The binder covers a patch of the target where strands and loops bring two neighboring leucines together with several acidic and polar side chains. The target is a tRNA_anti-like protein from Tenacibaculum, possibly just one domain of it, and the binder is a nanobody, numbered sequentially along its chain. All structures and binding effects here are computed, and none has been measured.

Target: MNWLKRNKFLVALFILLIGGYSAYKYAYKPHKTIEELNVDFEGSSTVFLQKVSQNFSEWNTKVVQLSGKVTAIDENGISLENQIYCQLKNTDARLSIKENDNIQIKGRVIGYDDLLDELKLEQCILK

Starting nanobody: EVQLVESGGGLVQTGGSLRLSCTASGSLSVFSNVGWYRQVPGTQYELVAGIKNDGTLLYEDSVKGRFTISRDNAKNTLYLQMNSLKPEDTGMYYCAGKRRSNKKPSWGQGTQVTVSS

Predicted structure:
């Protein structure tokens, strides 16, 4: 009986399901934390805003460490210079920050609104 | 503080047209950049169309050729002419403006656009 040969499509489908499950498990591998990642830019928020406004695609997904003045604090993050929203990795960090503080923050660039000139970072940590 | 108020939203059939207006309570010319954003509840805002300080027009790819942004500084009004509307254009439309002075952007409260099949 050559049942396996006659059912080649079922065997192929089963192999694809195994491959899909394996890719799923691989995708859940731990990633480097923001703390472990190298910084692609370190400096003034004002200087970085000029760079990103000229070429956001160069900076998208990059990790940066920016210094600037805290201009707002909300439940999930802080704003620097009224132009940078920093979504905090650990929101408890906001408890040590006050408006008008000058701080350093490390985070990943995830978006830039060219019309409103606003930068968004995520996974942000205080330095 | 200059306030922005949207109007002109409503219910329209697929293929129809709407013209949105955004009127500033003061001078619209205080904003260097102005534009329209939209949001479907539970999603992030997306830029629909914008006018930059240098006159450059920005359009989201899915609206190019169908939507036209314009401004009339004498009337302190920003317009969005929306033609050939599709159900995917349904959402809350917001007017926004950015000053040169690094102040926070100004946002309107929004106007609902609903496109039925």
């Amino acid at each position: 009986m050559n049942w396996l040969k006659r059912n080649k499509f079922l065997v192929a489908l089963f192999i694809l399901l195994i491959g899909g499950y394996s890719a799923y498990k691989y995708a859940y591998k731990p990633h480097k934390t923001i703390e472990e990642l190298n910084v692609d830019f370190e400096g003034s928020s004002t200087v970085f805003l000029q760079k990103v406004s000229q070429n956001f695609s160069e900076w998208n997904t990059k990790v940066v460490q920016l210094s600037g003045k805290v201009t707002a604090i909300d439940e999930n993050g802080i704003s620097l210079e009224n132009q940078i929203y920093c979504q905090l990795k650990n929101t408890d960090a906001r408890l040590s920050i006050k408006e008008n503080d000058n701080i350093q923050i490390k985070g990943r660039v995830i978006g830039y609104d060219d019309l409103l000139d606003e930068l968004k970072l995520e996974q942000c940590i205080l330095k | 503080e200059v306030q922005l108020v949207e109007s002109g939203g409503g219910l329209v059939q697929t293929g129809g047209s709407l013209r949105l207006s955004c009127t500033a309570s003061g001078s619209l010319s205080v904003f260097s950049n102005v534009g329209w954003y939209r949001q479907v509840p539970g999603t992030q805002y997306e830029l629909v169309a914008g006018i930059k300080n240098d006159g450059t027009l920005l359009y989201e790819d899915s609206v190019k050729g169908r939507f036209t942004i314009s401004r009339d500084n004498a009337k302190n009004t920003l317009y969005l002419q929306m033609n050939s509307l599709k159900p995917e254009d349904t959402g809350m439309y917001y007017c926004a403006g950015k000053r040169r002075s690094n102040k926070k952007p100004s946002w309107g409260q929004g106007t609902q656009v609903t496109v039925s099949s």

Swaps always refer to the nanobody, and the starting design is the first running best.

## Design 1: Two CDR3 lysines

K98R/K104R changes Lys98, which rests against the target's Leu116, and Lys104, which lies against its Asn82. The design is predicted to bind worse. Arg98 keeps the Leu116 contact and adds hydrogen bonds to the backbone of Asn82 and Leu116, but Arg104 leaves Asn82 and only grazes the target's Asp74. That loss may outweigh the new bonds.

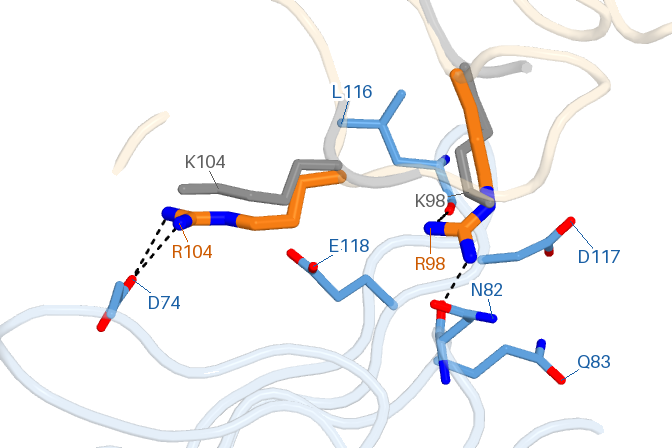
K98R/K104R near target Asn82 and Leu116, with the old binder overlaid on the new pose (old side chains gray, new orange, target blue). In every panel, a dashed line is a polar contact in that particular model; the description keeps to bonds found in a majority of the models.

## Design 2: Two glycines and a lysine

In G35L/G50R/K52Y, both glycines skim the target's Leu115, while Lys52 in CDR2 forms a salt bridge with its Asp114. Predicted affinity is far lower, and no reliable pose emerges. Tyrosine cannot replace the charge pair, and the new bulk probably crowds Leu115.

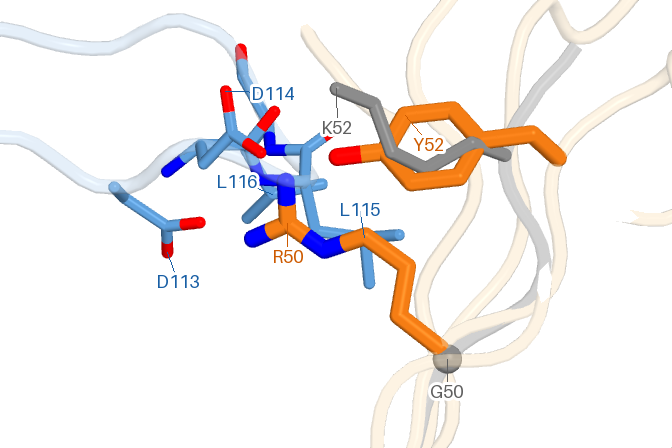
G50R/K52Y overlaid on the earlier pose, near target Asp114 and Leu115.

## Design 3: Across CDR2 and CDR3

D54S/K98L/N102T replaces Asp54, which has no lasting target contact, Lys98 on the target's Leu116, and Asn102, which brushes its Asn82 and Gln83. It comes out behind in the prediction, with an uncertain pose. Leucine might seem a natural partner for Leu116, and the contacts do not explain the drop.

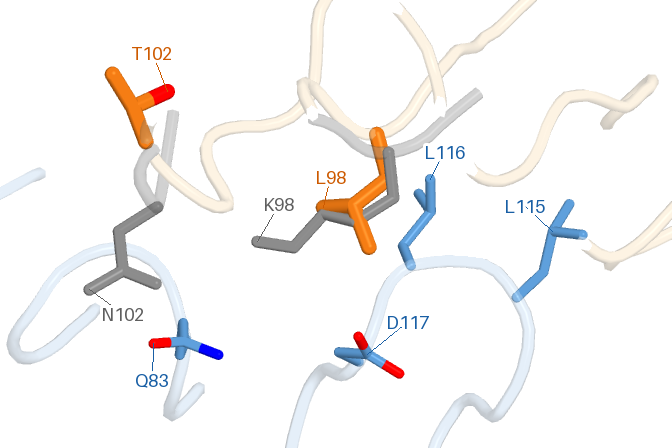
K98L/N102T near target Gln83 and Leu116.

## Design 4: An asparagine and a proline

N33L/P105K changes Asn33 in CDR1, which lies against the target's Leu115 and hydrogen-bonds to its backbone, and Pro105 in CDR3, which meets its Leu116 and Glu118. The pair is computed to be strongly unfavorable, with no dependable pose. One likely cost is that a leucine side chain cannot make that hydrogen bond.

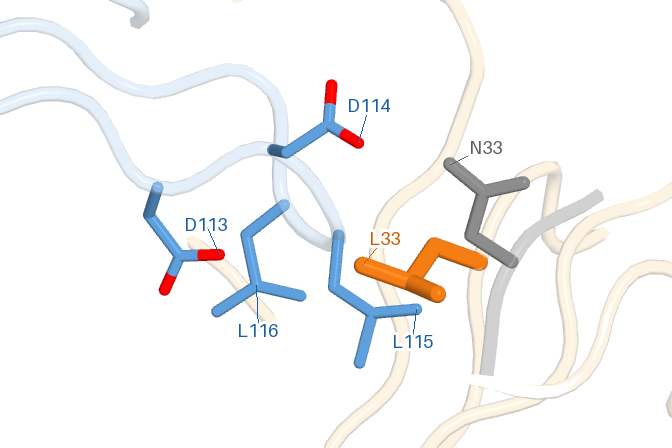
N33L overlaid on the earlier pose, near target Leu115.

## Design 5: An acid and two hydrophobes

N33D/N102F/P105L alters the same two residues, plus Asn102 at the edge of the target's Asn82 and Gln83. The design is predicted to bind worse, and its placement is unclear. Aspartate has asparagine's shape but lacks its hydrogen-bond donor, and its charge may suit this acidic patch poorly.

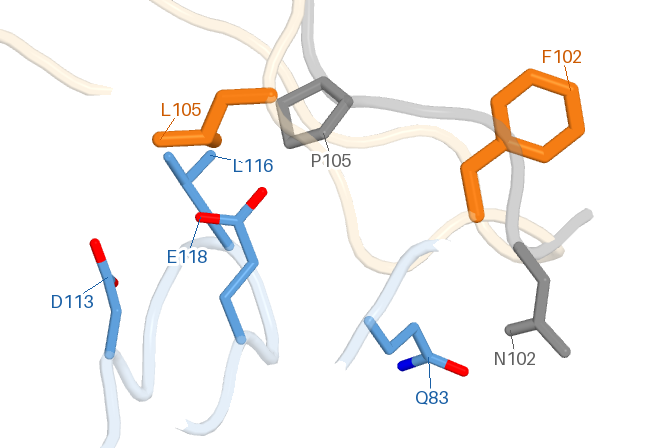
P105L/N102F overlaid on the earlier pose, near target Gln83, Leu116 and Glu118.

## Design 6: Within CDR1

N33I/G35A replaces Asn33, bonded to the target's Leu115 backbone, and Gly35, at the fringe of the same leucine. Predicted affinity is much lower, without a settled pose. Isoleucine cannot supply the hydrogen bond, and alanine's methyl may intrude on Leu115.

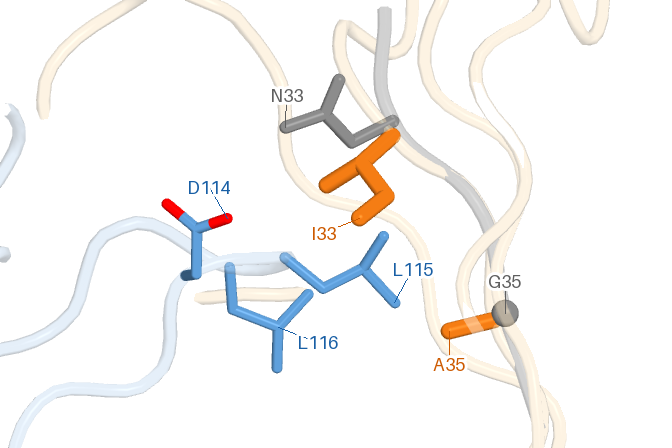
N33I/G35A overlaid on the earlier pose, near target Leu115.

## Design 7: Within CDR2

G50L/L58F enlarges two residues that lightly touch the target's Leu115. It comes out far behind in the prediction and has no reliable placement. The added bulk may fill space that Leu115 needs.

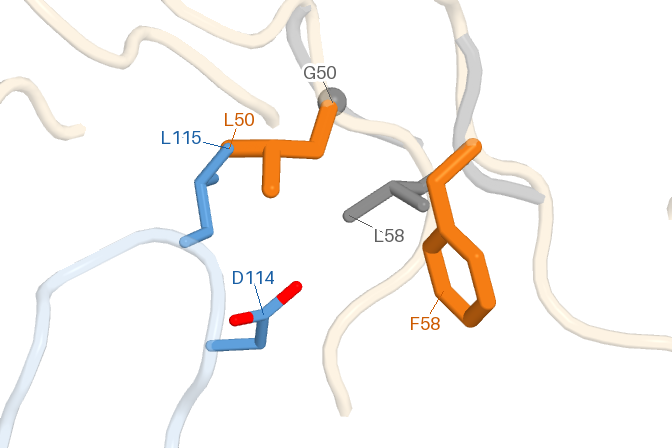
G50L/L58F overlaid on the earlier pose, near target Asp114 and Leu115.

## Design 8: Two aromatics

V34F/G50W puts rings in place of Val34 in CDR1 and Gly50 in CDR2, both in glancing contact with the target's Leu115. The design is predicted to bind far worse, and the pose is unresolved. Crowding is again plausible, especially from tryptophan.

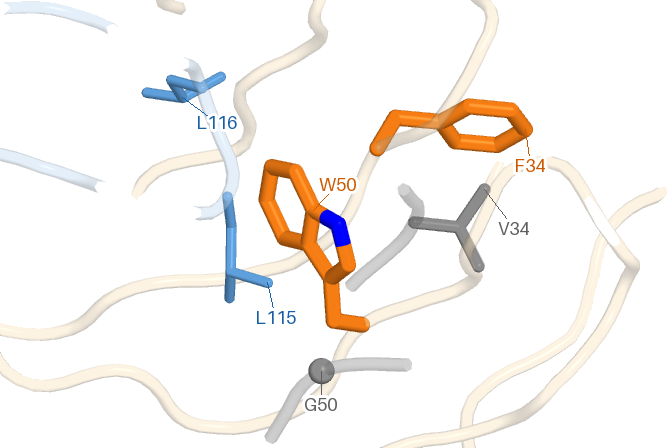
G50W/V34F near target Leu115 and Leu116.

## Design 9: Three polar replacements

N33H/A96D/G97Q changes Asn33, bonded to the target's Leu115, along with Ala96 and Gly97 in CDR3, which respectively press on and skim its Leu116. The set is computed to be strongly unfavorable, leaving the pose in doubt. Burying an acid against leucine is probably costly, and histidine may not match asparagine's bonding geometry.

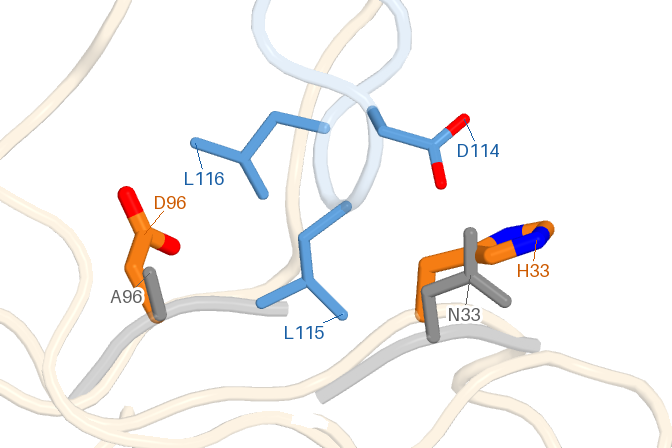
N33H/A96D overlaid on the earlier pose, near target Leu115 and Leu116.

## Design 10: Positions 98 and 105

K98A/P105V replaces Lys98 and Pro105, which both contact the target's Leu116, with the proline also reaching its Glu118. Predicted affinity is higher, and this becomes the running best. Ala98 and Val105 keep those same partners. Compact nonpolar side chains may fit around Leu116 more easily, though neither swap is tested alone.

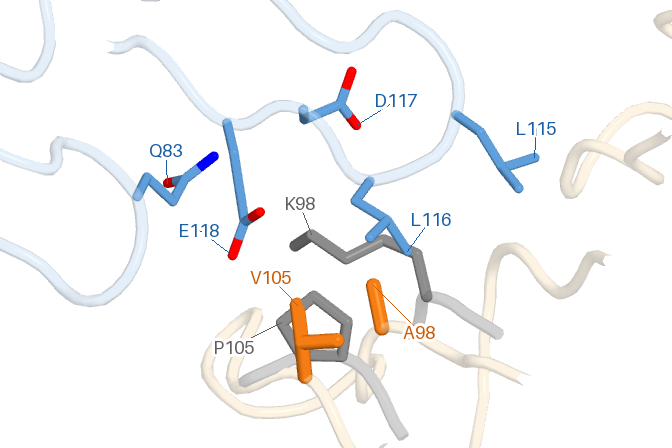
P105V/K98A near target Leu116 and Glu118.

## Design 11: Positions 51 and 105

I51T/V105A changes Ile51 in CDR2, which grazes the target's Leu115, and the new Val105, set against its Leu116 and Glu118. The design comes out ahead in the prediction and takes over as the running best. Thr51 still grazes Leu115, while Ala105 keeps Leu116 and lets go of Glu118. That contact appears dispensable, but the reason for the gain is unclear.

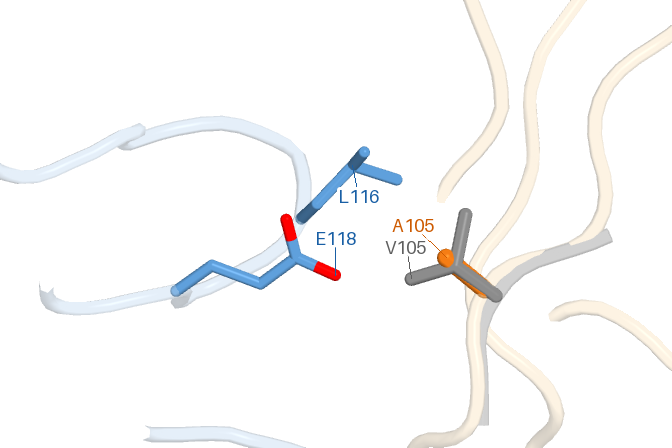
V105A near target Leu116 and Glu118.

## Design 12: Positions 50, 58 and 104

G50S/L58F/K104N changes Gly50, at the edge of the target's Leu115, Leu58, which now sits firmly against that leucine, and Lys104, on the target's Asn82. It is predicted to bind much worse, with no trustworthy pose. Even serine may be too large at position 50, though either other swap could be responsible.

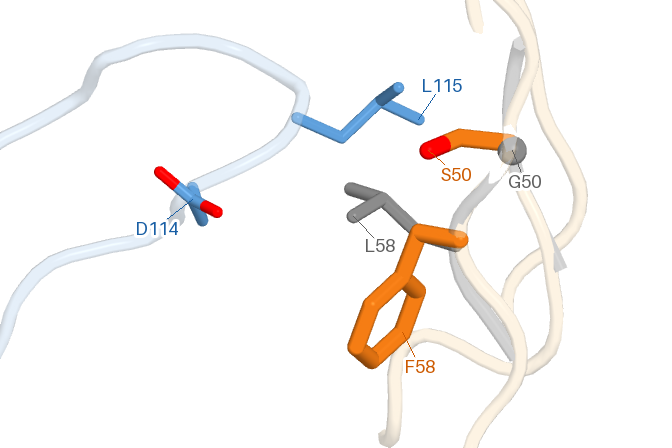
L58F/G50S overlaid on the earlier pose, near target Asp114 and Leu115.

## Design 13: Resizing nonpolar side chains

V34A/L58V/A96I shrinks Val34 and Leu58, which respectively brush and press on the target's Leu115, and enlarges Ala96 against its Leu116. Predicted affinity is far lower, and the placement is uncertain. The swaps may loosen the fit around one leucine while crowding the other.

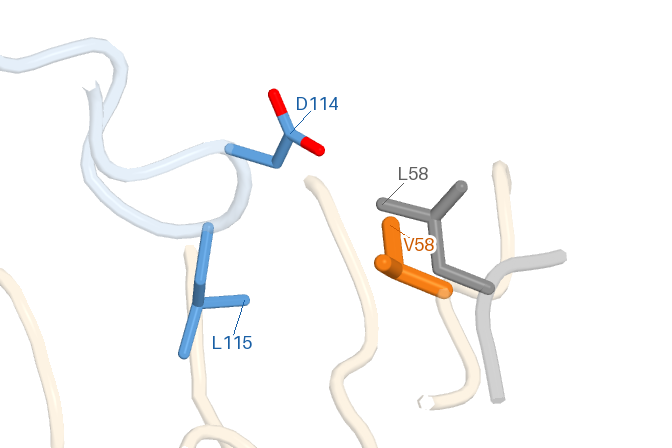
L58V near target Asp114 and Leu115.

## Design 14: Two asparagines

N33G/N102L replaces Asn33, bonded to the target's Leu115, and Asn102, whose backbone now hydrogen-bonds to the target's Asn82. The pair is computed to be highly unfavorable and yields no clear pose. Leucine could in principle keep a backbone bond, so losing Asn33's side chain is the simpler explanation.

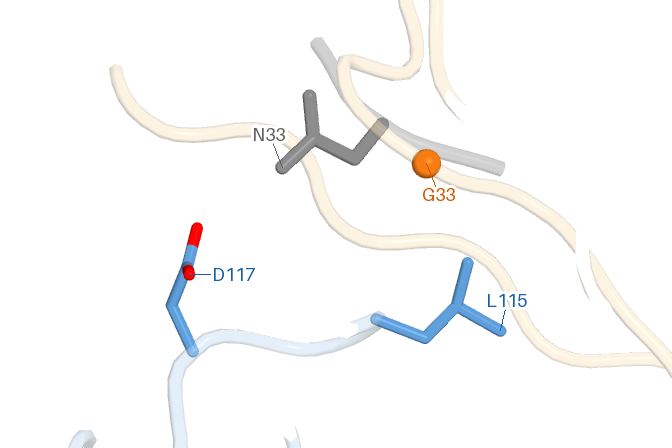
N33G near target Leu115 and Asp117.

## Design 15: Three conservative swaps

G35A/L58I/N102Q alters Gly35 beside the target's Leu115, Leu58 against it, and Asn102, bonded to the target's Asn82. The design comes out far behind in the prediction, without a dependable pose. An added methyl and a shifted branch may be enough to upset a close fit around Leu115.

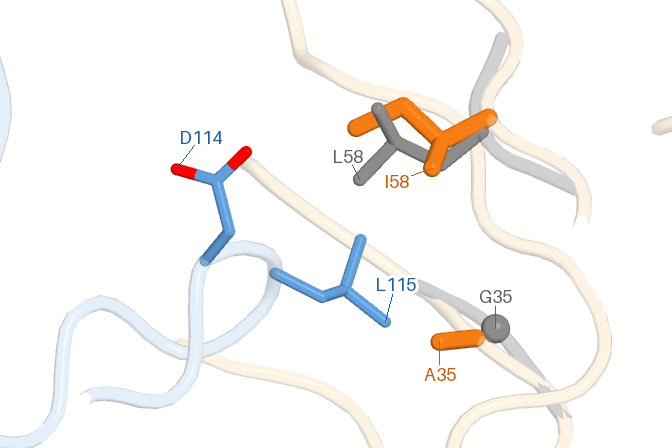
L58I/G35A overlaid on the earlier pose, near target Asp114 and Leu115.

## Design 16: Positions 34, 98 and 99

V34I/A98P/R99Y changes Val34, which skims the target's Leu115, Ala98, on its Leu116, and Arg99, which has no persistent target contact. It is predicted to bind better and becomes the running best. The new residues keep the same pattern, so contacts do not explain the gain. Proline may stiffen CDR3 while still offering Leu116 a nonpolar face.

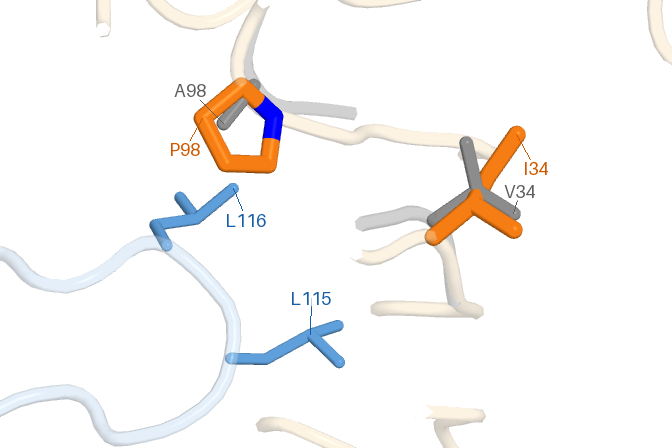
A98P/V34I near target Leu115 and Leu116.

## What the target wants

Design 16 is the overall best, carrying V34I/I51T/K98P/R99Y/P105A relative to the start. It is predicted to bind far better than the starting nanobody, with moderate confidence in the modelled interface.

Final nanobody: EVQLVESGGGLVQTGGSLRLSCTASGSLSVFSNIGWYRQVPGTQYELVAGTKNDGTLLYEDSVKGRFTISRDNAKNTLYLQMNSLKPEDTGMYYCAGPYRSNKKASWGQGTQVTVSS

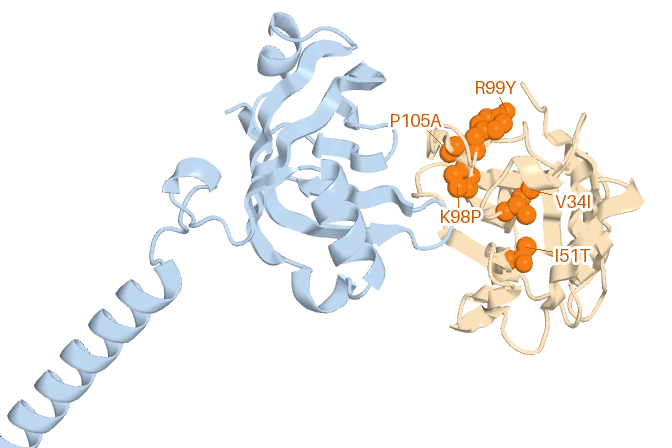
The final complex, with the target pale blue, the binder pale orange and side chains that differ from the start as orange spheres.

The predictions favor a close, largely nonpolar fit around the target's Leu115 and Leu116. The nanobody's framework supplies much of it: Tyr37 touches both, Leu47 meets Leu115, and Trp107 meets Leu116, though none of these was varied. Compact side chains at 98 and 105, here proline and alanine, complete the surface against Leu116.

Polar contacts surround this core. The nanobody's Asn33 hydrogen-bonds to the target's Leu115 backbone and, in the final model, to Asp117. Its Tyr37 bonds to the target's Asp113, and its Lys52 pairs with Asp114. In CDR3, Asn102 and Lys104 engage the target's Asn82, while Lys103 rests on its Gln83.

Swaps always came in groups, so single-position lessons are inferences. Still, the predictions favor keeping an amide at 33, a positive charge at 52, leucine at 58, alanine at 96 and glycine at 35 and 50. They weigh against adding bulk at those glycines, putting an acid against Leu116, or giving up Asn33's hydrogen bond for more hydrophobic surface.